Q: The target is a tail fiber assembly protein: MKTESNIRPASQFEIEALPPIEGRSCTVILYDNVQGPFTRQASGEDQEPQEYFTFDRYTVDTIYREGLAAAVAADTETWIQNAKEAEASGEQPSELEILTKTVTKQQAQIESINQSVDDITLAILGGE

The starting nanobody, numbered sequentially along its chain, is: EVQLVESGGGLVQAGGSLRLSCVASGINLGNSNMAWYRQPPGNERDWVATIEFSYTAYADSVKGRFTVSRDNAKNTLYLQMNSLEPEDTATYYCWDVRRKIWGQGTLVTVSS

Modelled complex:
């Protein structure tokens, strides 16, 4: 996605992990075609010109782990190209579809846990 | 609609091997970051392995014993599990990382 910012990206990519724990989902933010600095005049007299940069910004969801940053750094262009293809494919599920599927799976897990609790309860009562 | 269906679980003796399968529908696995997780009885779901384009990564507890792979022609993700230990007993799930979709799970029981 074309992006404009007053701050140049510090590197070709960033890893956003909250929290940075192995096995948790995280986001790799990828920057392509970084251009700048450019200058635009702020409105009004006596205001300093503002610097800005333009770039393409992509995101890829992945699993946080040791060596992730090294894997992205070793082949950042492949990560960017795959992110571009994912956006272009139109295979992006809606946030609602994602949440619905997650809730359905979690509900099935809760039902399984409740059955296990019921089985344990019956075992306790039956052993009494 | 996107679905992930795991299979290949069962009862196996310690030291044995199993291959789990996850068949995807409604997505192209070749373009997807995928992962295997496992949930031991009474515990939280733990990350096992991931496959991202040409890269694979593994949790330390399974490194050298487990191999994740995929067959794009069959739209299927695999987990080859060798040298199984009783601690590997769990329900195994495949996970679509971007879409946040789980399969139904397949139970692996490793007897001592």
């Amino acid at each position: 996605m074309k992006t404009e910012s007053n701050i140049r990206p510090a590197s070709q990519f960033e890893i956003e992990a909250l929290p940075p724990i192995e096995g948790r989902s995280c986001t790799v933010i990828l920057y392509d075609n970084v251009q700048g600095p450019f200058t635009r005049q702020a409105s009004g007299e006596d205001q300093e010109p503002q610097e800005y940069f333009t770039f393409d910004r992509y995101t890829v969801d992945t699993i946080y782990r040791e060596g992730l940053a090294a894997a992205v750094a070793a082949d950042t262009e492949t990560w960017i190209q795959n992110a571009k293809e994912a956006e272009a494919s139109g295979e992006q599920p809606s946030e609602l579809e994602i949440l619905t599927k997650t809730v359905t799976k979690q509900q099935a897990q809760i039902e399984s846990i409740n059955q296990s609790v019921d089985d344990i309860t019956l075992a306790i009562l039956g052993g009494e | 609609e996107v679905q992930l269906v795991e299979s290949g679980g069962g009862l196996v003796q310690a030291g044995g091997s199993l291959r789990l399968s996850c068949v995807a529908s409604g997505i192209n696995l070749g373009n997807s970051n995928m992962a295997w997780y496992r949930q031991p009885p009474g515990n939280e779901r733990d990350w096992v392995a991931t496959i991202e384009f040409s890269y694979t990564a593994y949790a330390d507890s399974v490194k050298g014993r487990f191999t994740v792979s995929r067959d794009n022609a069959k739209n299927t993700l695999y987990l080859q599990m060798n040298s199984l230990e009783p601690e590997d007993t769990a329900t195994y799930y495949c996970w679509d990382v971007r879409r946040k979709i789980w399969g139904q799970g397949t139970l692996v029981t490793v007897s001592s």

A: Every structure and effect here is computed, and none is confirmed by experiment.

Q: Briefly: asparagine 31 to isoleucine in the binder's CDR1, and predicted binding?

A: Improves it. Asn31 has no lasting contact, whereas isoleucine rests against the target's Glu91, probably using the nonpolar stretch of that side chain. This design becomes the reference.

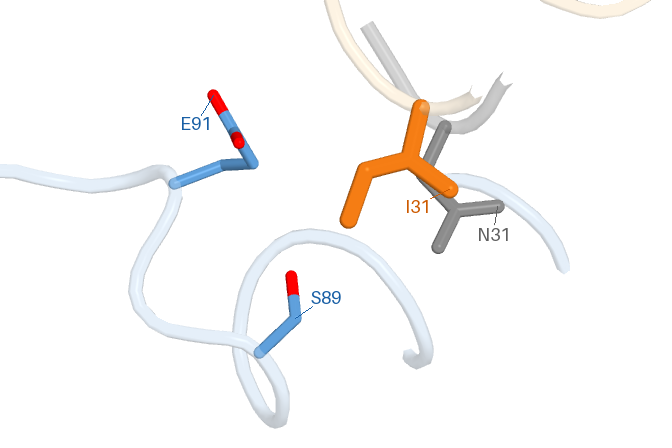
Asparagine 31 to isoleucine near Ser89 and Glu91, with the old side chain gray, the new one orange and target residues blue. Dashes in these pictures mark polar contacts in a single prediction; only those that persist from model to model count as bonds in the text.

Q: What is the expected binding outcome of glutamate 52 to aspartate in CDR2?

A: Probably greatly diminished binding. Glu52 hydrogen-bonds to the target's Thr62 and forms a salt bridge with its Arg65, while the variant cannot be placed reliably. Aspartate keeps the charge but is one carbon shorter, so reach seems to matter. Glu52 stays.

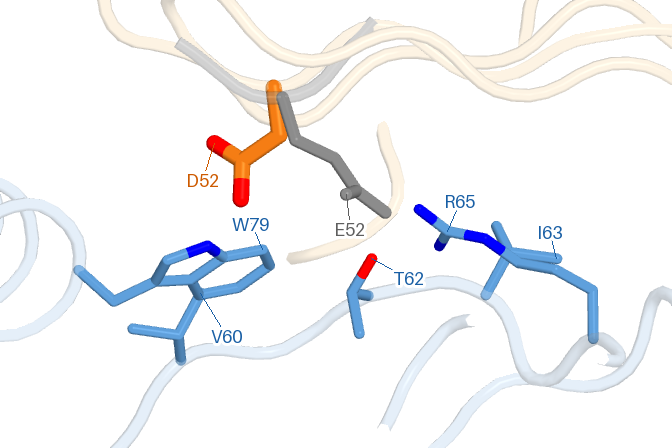
Glutamate 52 to aspartate, overlaid on the earlier pose, near the target's Thr62 and Arg65.

Q: If we introduce valine 97 to tryptophan in CDR3, should we expect the binder to improve?

A: No, expect a steep decline. Val97 nestles against the target strand at Asp61, Thr62 and Ile63. Tryptophan yields no trustworthy complex, perhaps because its double ring cannot fit there. Valine stays.

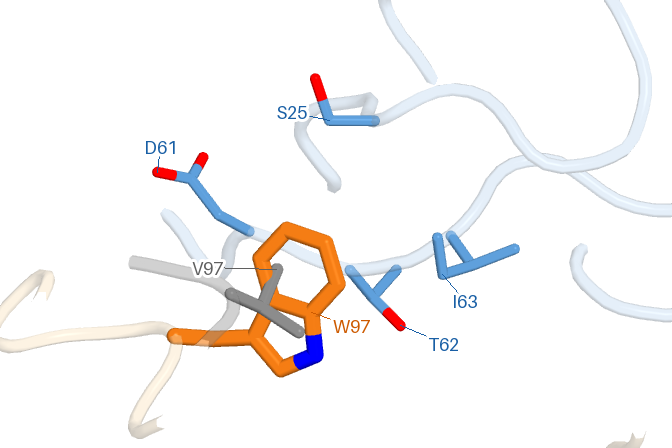
Valine 97 to tryptophan beside the target's Asp61, Thr62 and Ile63.

Q: The next step combines glutamate 52 to serine and phenylalanine 53 to isoleucine in CDR2 with arginine 99 to lysine in CDR3. Predicted binding?

A: Much weaker, with no dependable binding arrangement. In the reference, Glu52 holds the target's Thr62 and Arg65, Phe53 lies against Val60 and Asn82, and Arg99 pairs with Glu91. Given the aspartate result, losing Glu52 could suffice, but the effects cannot be separated. All three are dropped.

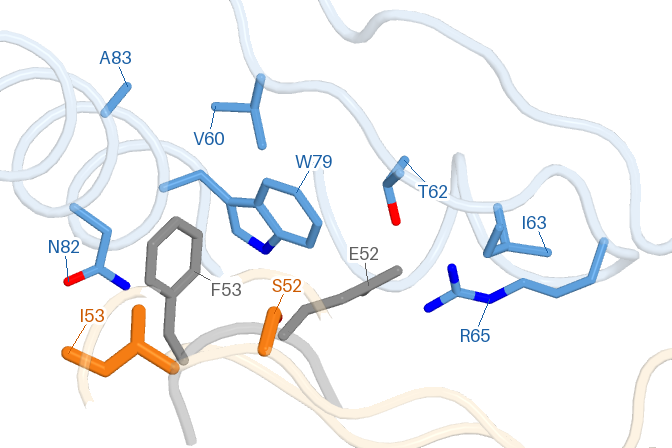
Phenylalanine 53 to isoleucine and glutamate 52 to serine, overlaid on the earlier pose, near the target's Val60, Thr62, Arg65 and Asn82.

Q: What is the expected outcome of glycine 30 to arginine in CDR1?

A: Probably improved binding. Gly30 makes no steady contact, but the long, positive arginine forms a salt bridge with the target's Glu85, which neighboring Ile31 now touches too. That likely outweighs Phe53 leaving the target's Val60. This is the new reference.

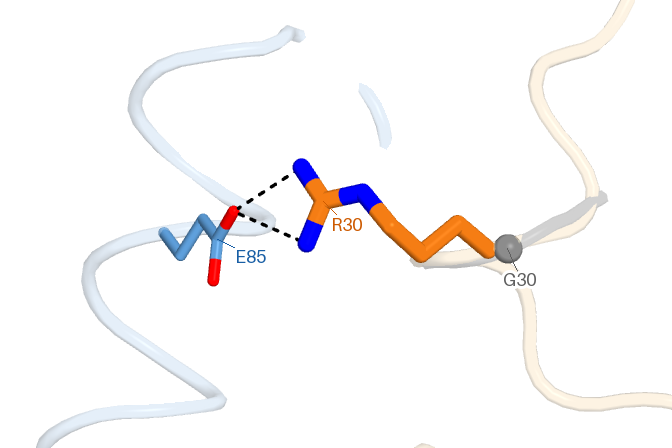
Glycine 30 to arginine with the target's Glu85.

Q: With arginine 98 to lysine in CDR3, should we expect improvement?

A: No, expect a decline. Arg98 hydrogen-bonds to the target backbone at Gly90 and Glu91 and lies along Glu91 and Gln92. Lysine keeps only the Glu91 backbone bond. The binder shifts, with Ile31 and Ser32 losing the target's Glu91 and Tyr55 losing Thr78. Arginine's broad, branched tip seems to anchor this loop better, and it stays.

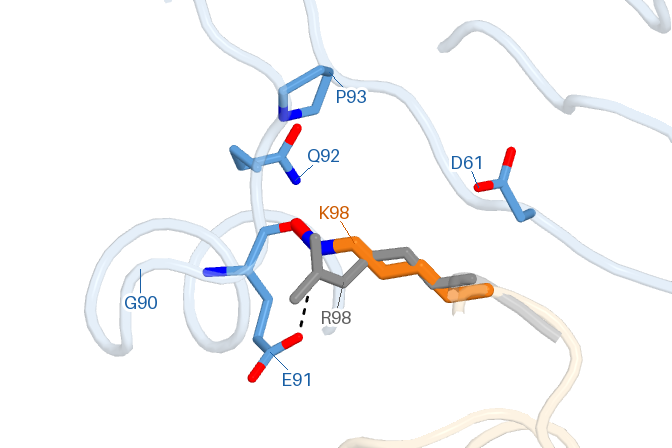
Arginine 98 to lysine near the target's Gly90, Glu91 and Gln92.

Q: Briefly: tyrosine 55 to tryptophan in CDR2, and predicted binding?

A: Impairs it. Tyr55 hydrogen-bonds to the target's Asp75 and leans on the helix at Thr78 and Trp79. Tryptophan only grazes Asp75, and the binder's Arg98 loses its bond to Gly90. The larger ring may sit poorly here, so tyrosine remains.

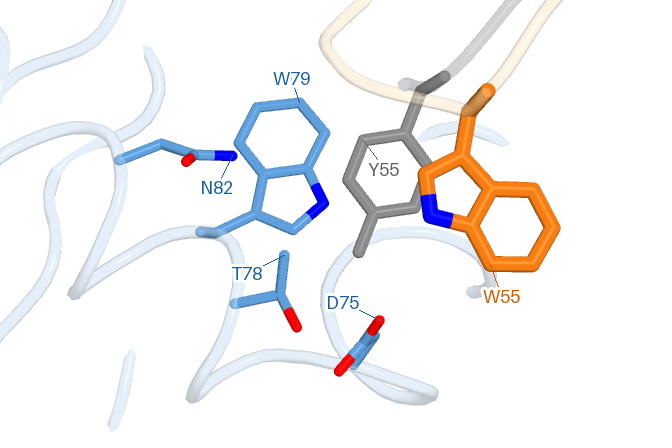
Tyrosine 55 to tryptophan near the target's Asp75, Thr78 and Trp79.

Q: What is expected from asparagine 28 to lysine in CDR1, together with threonine 50 to glutamate and tyrosine 55 to arginine in CDR2?

A: Probably far poorer binding, and no credible complex emerges. In the reference, Asn28 brushes the target's Glu91, Thr50 sits against Ile63, and Tyr55 meets Asp75, Thr78 and Trp79. A charge beside nonpolar Ile63 could be costly, but no single mutation can be blamed. None is kept.

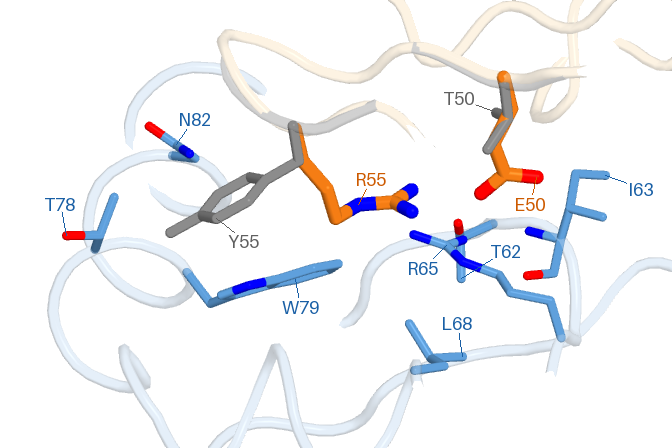
Tyrosine 55 to arginine and threonine 50 to glutamate, overlaid on the earlier pose, near the target's Ile63, Thr78 and Trp79.

Q: If we introduce tyrosine 55 to serine, should we expect improvement?

A: No, expect no meaningful change. Serine gives up the Asp75 bond and only skims the target's Arg65, Ala71 and Trp79. The binder's Ser32 loses its bond to Glu91, but Ile31, Glu52 and Phe53 gain contact with Ala86, Thr62 and Val60, respectively, perhaps compensating. Tyrosine's bond thus looks dispensable, though the reference is unchanged.

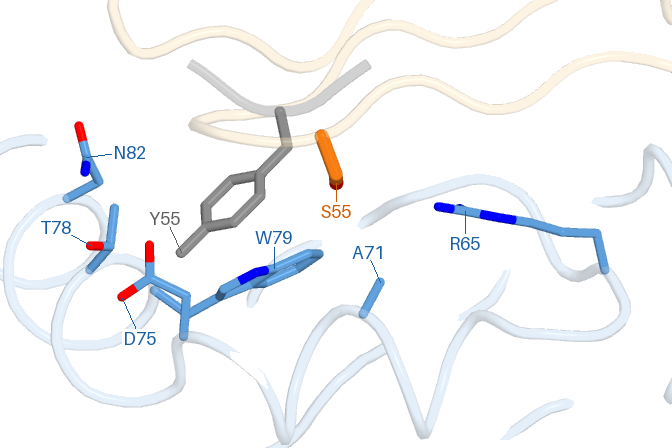
Tyrosine 55 to serine near the target's Arg65, Ala71, Asp75 and Trp79.

Q: Briefly: valine 97 to leucine, and predicted binding?

A: Impairs it. Leucine touches the target's Asp61, Thr62 and Ile63 just as valine does. Elsewhere, the binder's Tyr37 gains Ile63 and Ser32 loses its bond to Glu91. These contacts do not clearly explain the decline, but both larger replacements fare worse, suggesting limited room. Valine stays.

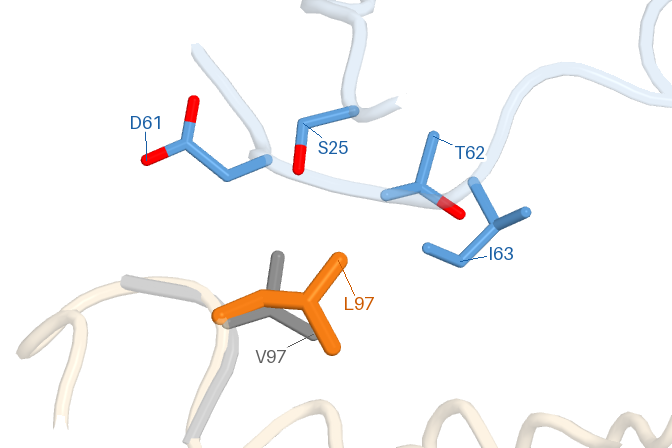
Valine 97 to leucine, with the old binder overlaid on the new pose, beside the target's Asp61, Thr62 and Ile63.

Q: What is the expected outcome of phenylalanine 53 to leucine?

A: Probably unchanged binding. Leucine rests against the target's Asn82 as the ring does, so aromaticity seems unnecessary. The binder's Ser54 and Tyr55 gain hydrogen bonds to Asn82 and Trp79, and Ile31 reaches Ser89, while Arg98 loses its Gly90 bond. The reference keeps phenylalanine.

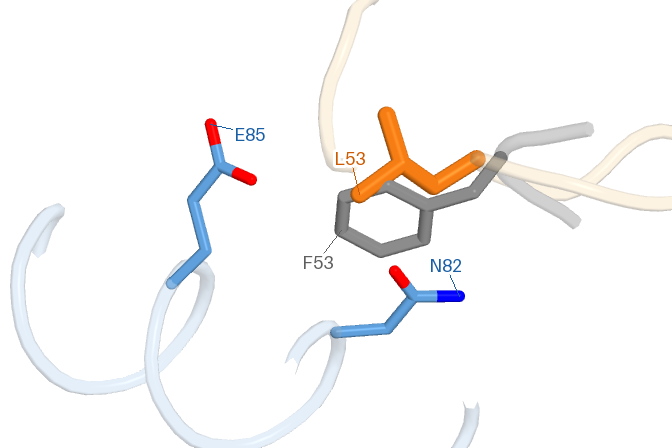
Phenylalanine 53 to leucine near the target's Asn82 and Glu85.

Q: If one step introduces serine 32 to asparagine and asparagine 33 to proline in CDR1, plus alanine 57 to glycine in CDR2, should we expect improvement?

A: Yes, improvement is expected, although each site gives something up. Position 32 loses its hydrogen bond to the target's Glu91, Pro33 lies against Asp61 instead of bonding to its backbone, and Gly57 scarcely reaches Arg65, which alanine touches.

Elsewhere, the binder's Asn28, Ile31 and Tyr37 gain contact with Glu91, Ala86 and Ile63, respectively, while Ile31 loses Glu85, Tyr55 loses Thr78 and Arg98 loses Gly90. Proline may stiffen CDR1 in a useful shape, but the credit cannot be divided. All three enter the reference.

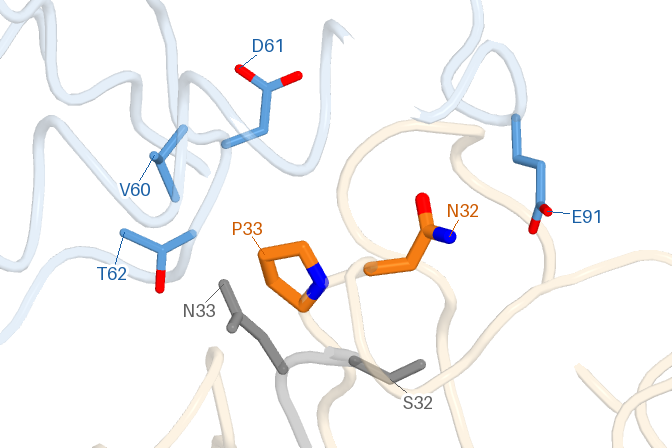
Asparagine 33 to proline and serine 32 to asparagine near the target's Asp61 and Glu91.

Q: Briefly: tyrosine 55 to serine on this reference, and predicted binding?

A: No real effect. Firm contacts with the target's Asp75 and Trp79 give way to glancing ones with Arg65, Ala71 and Trp79. The binder's Ile31 and Asn32 gain contacts, while Asn28, Pro33 and Phe53 lose some. A small residue again seems tolerable, but is not adopted.

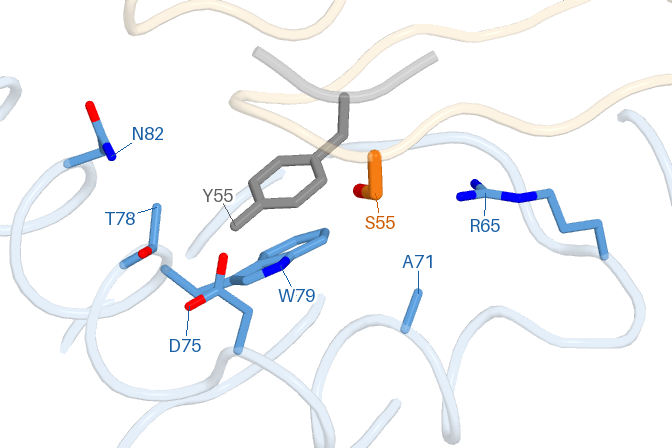
Tyrosine 55 to serine beside the target's Arg65, Ala71, Asp75 and Trp79.

Q: What is the expected outcome of tyrosine 55 to tryptophan here?

A: Probably sharply diminished binding. The ring leaves the target's Asp75 and Trp79 for Arg65, Gly67, Leu68 and Ala71. The binder's Lys100 gains a salt bridge with Asp61 and Ile31 regains Glu85, but Pro33, Tyr37 and Phe53 lose their contacts with the strand from Val60 to Ile63. Since serine is tolerated, bulk is the likely problem. Tyrosine stays.

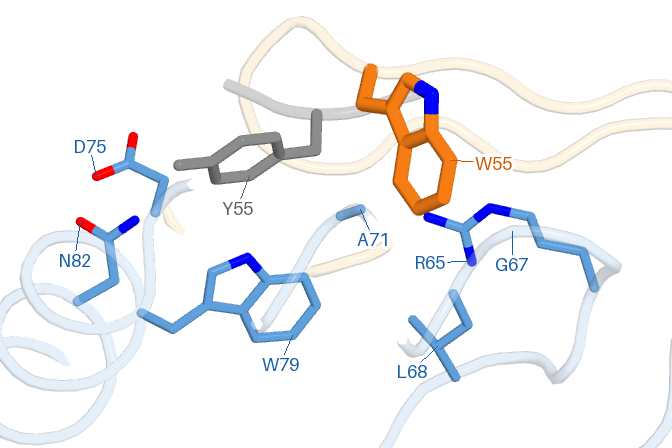
Tyrosine 55 to tryptophan near the target's Arg65, Leu68, Ala71 and Asp75.

Q: With phenylalanine 53 to valine, should we expect improvement?

A: No, expect a large decline. Phe53 spans the target's Val60 on the strand and Asn82 and Ala86 on the helix, whereas the valine variant has no reliable placement. Leucine's earlier tolerance suggests that valine is too short, or branches too near the backbone. Phenylalanine stays.

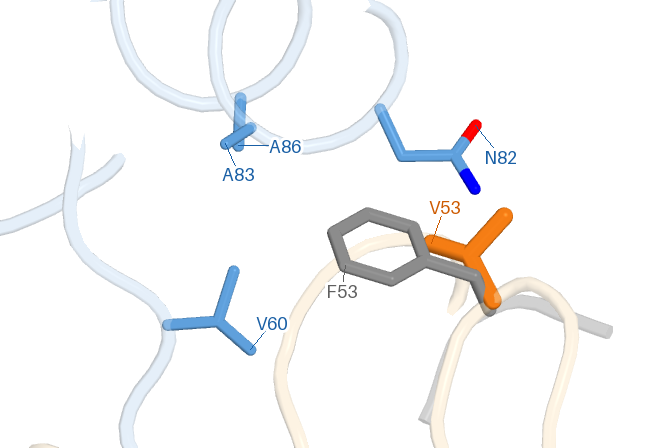
Phenylalanine 53 to valine, overlaid on the earlier pose, near the target's Val60, Asn82 and Ala86.

Q: Briefly: lysine 100 to arginine in CDR3, and predicted binding?

A: Essentially no effect. Lysine only brushes the target's Ser25 and arginine makes no lasting contact, so this position seems peripheral. The binder's Tyr37 loses Ile63 at no evident cost. Lysine is kept.

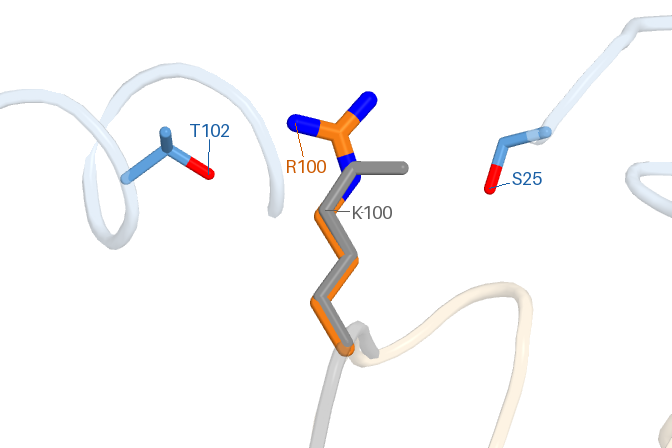
Lysine 100 to arginine, with the target's Ser25 and Thr102.

Q: Which design is best overall?

A: The one carrying Arg30, Ile31, Asn32, Pro33 and Gly57. It is predicted to bind far better than the start, with a confidently modelled interface. Its sequence is: EVQLVESGGGLVQAGGSLRLSCVASGINLRINPMAWYRQPPGNERDWVATIEFSYTGYADSVKGRFTVSRDNAKNTLYLQMNSLEPEDTATYYCWDVRRKIWGQGTLVTVSS

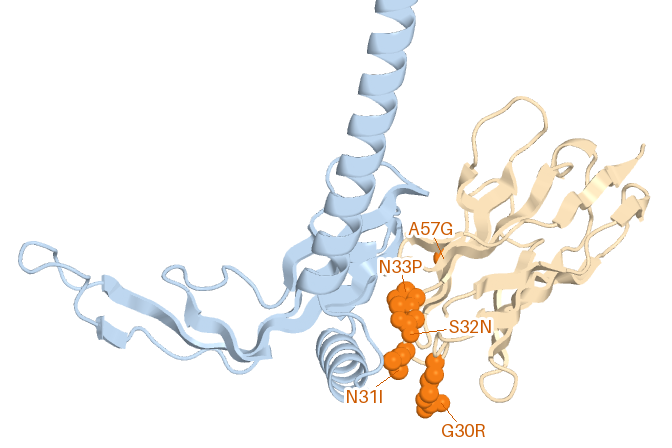
The whole final complex, with the target pale blue, the binder pale orange and side chains that differ from the start as orange spheres.

Q: What does this target want from a binder?

A: The predictions favor a close fit along the target's strand from Val60 to Ile63. The binder supplies compact Val97, with Pro33, Ala35 and Thr50 alongside, while framework Tyr37 and Trp47 cover Ile63 and Gly23. Position 52 needs glutamate's reach to the target's Thr62 and Arg65. Position 53 suits phenylalanine or leucine against Asn82, and position 55 accepts tyrosine or serine.

Around the target's acidic Glu85 and Glu91, they favor Ile31 for packing and Arg30 for charge, although Arg30's salt bridge is not evident in the final model. Position 98 prefers arginine, which ends up bonding to the target's Thr59, Asp61 and Pro93 backbone, while Arg99 holds the Glu91 backbone.

They disfavor aspartate at 52, valine at 53, tryptophan at 55, leucine or tryptophan at 97, and lysine at 98. Matching charge or greasiness is not enough at these sites, where length and shape appear to matter too.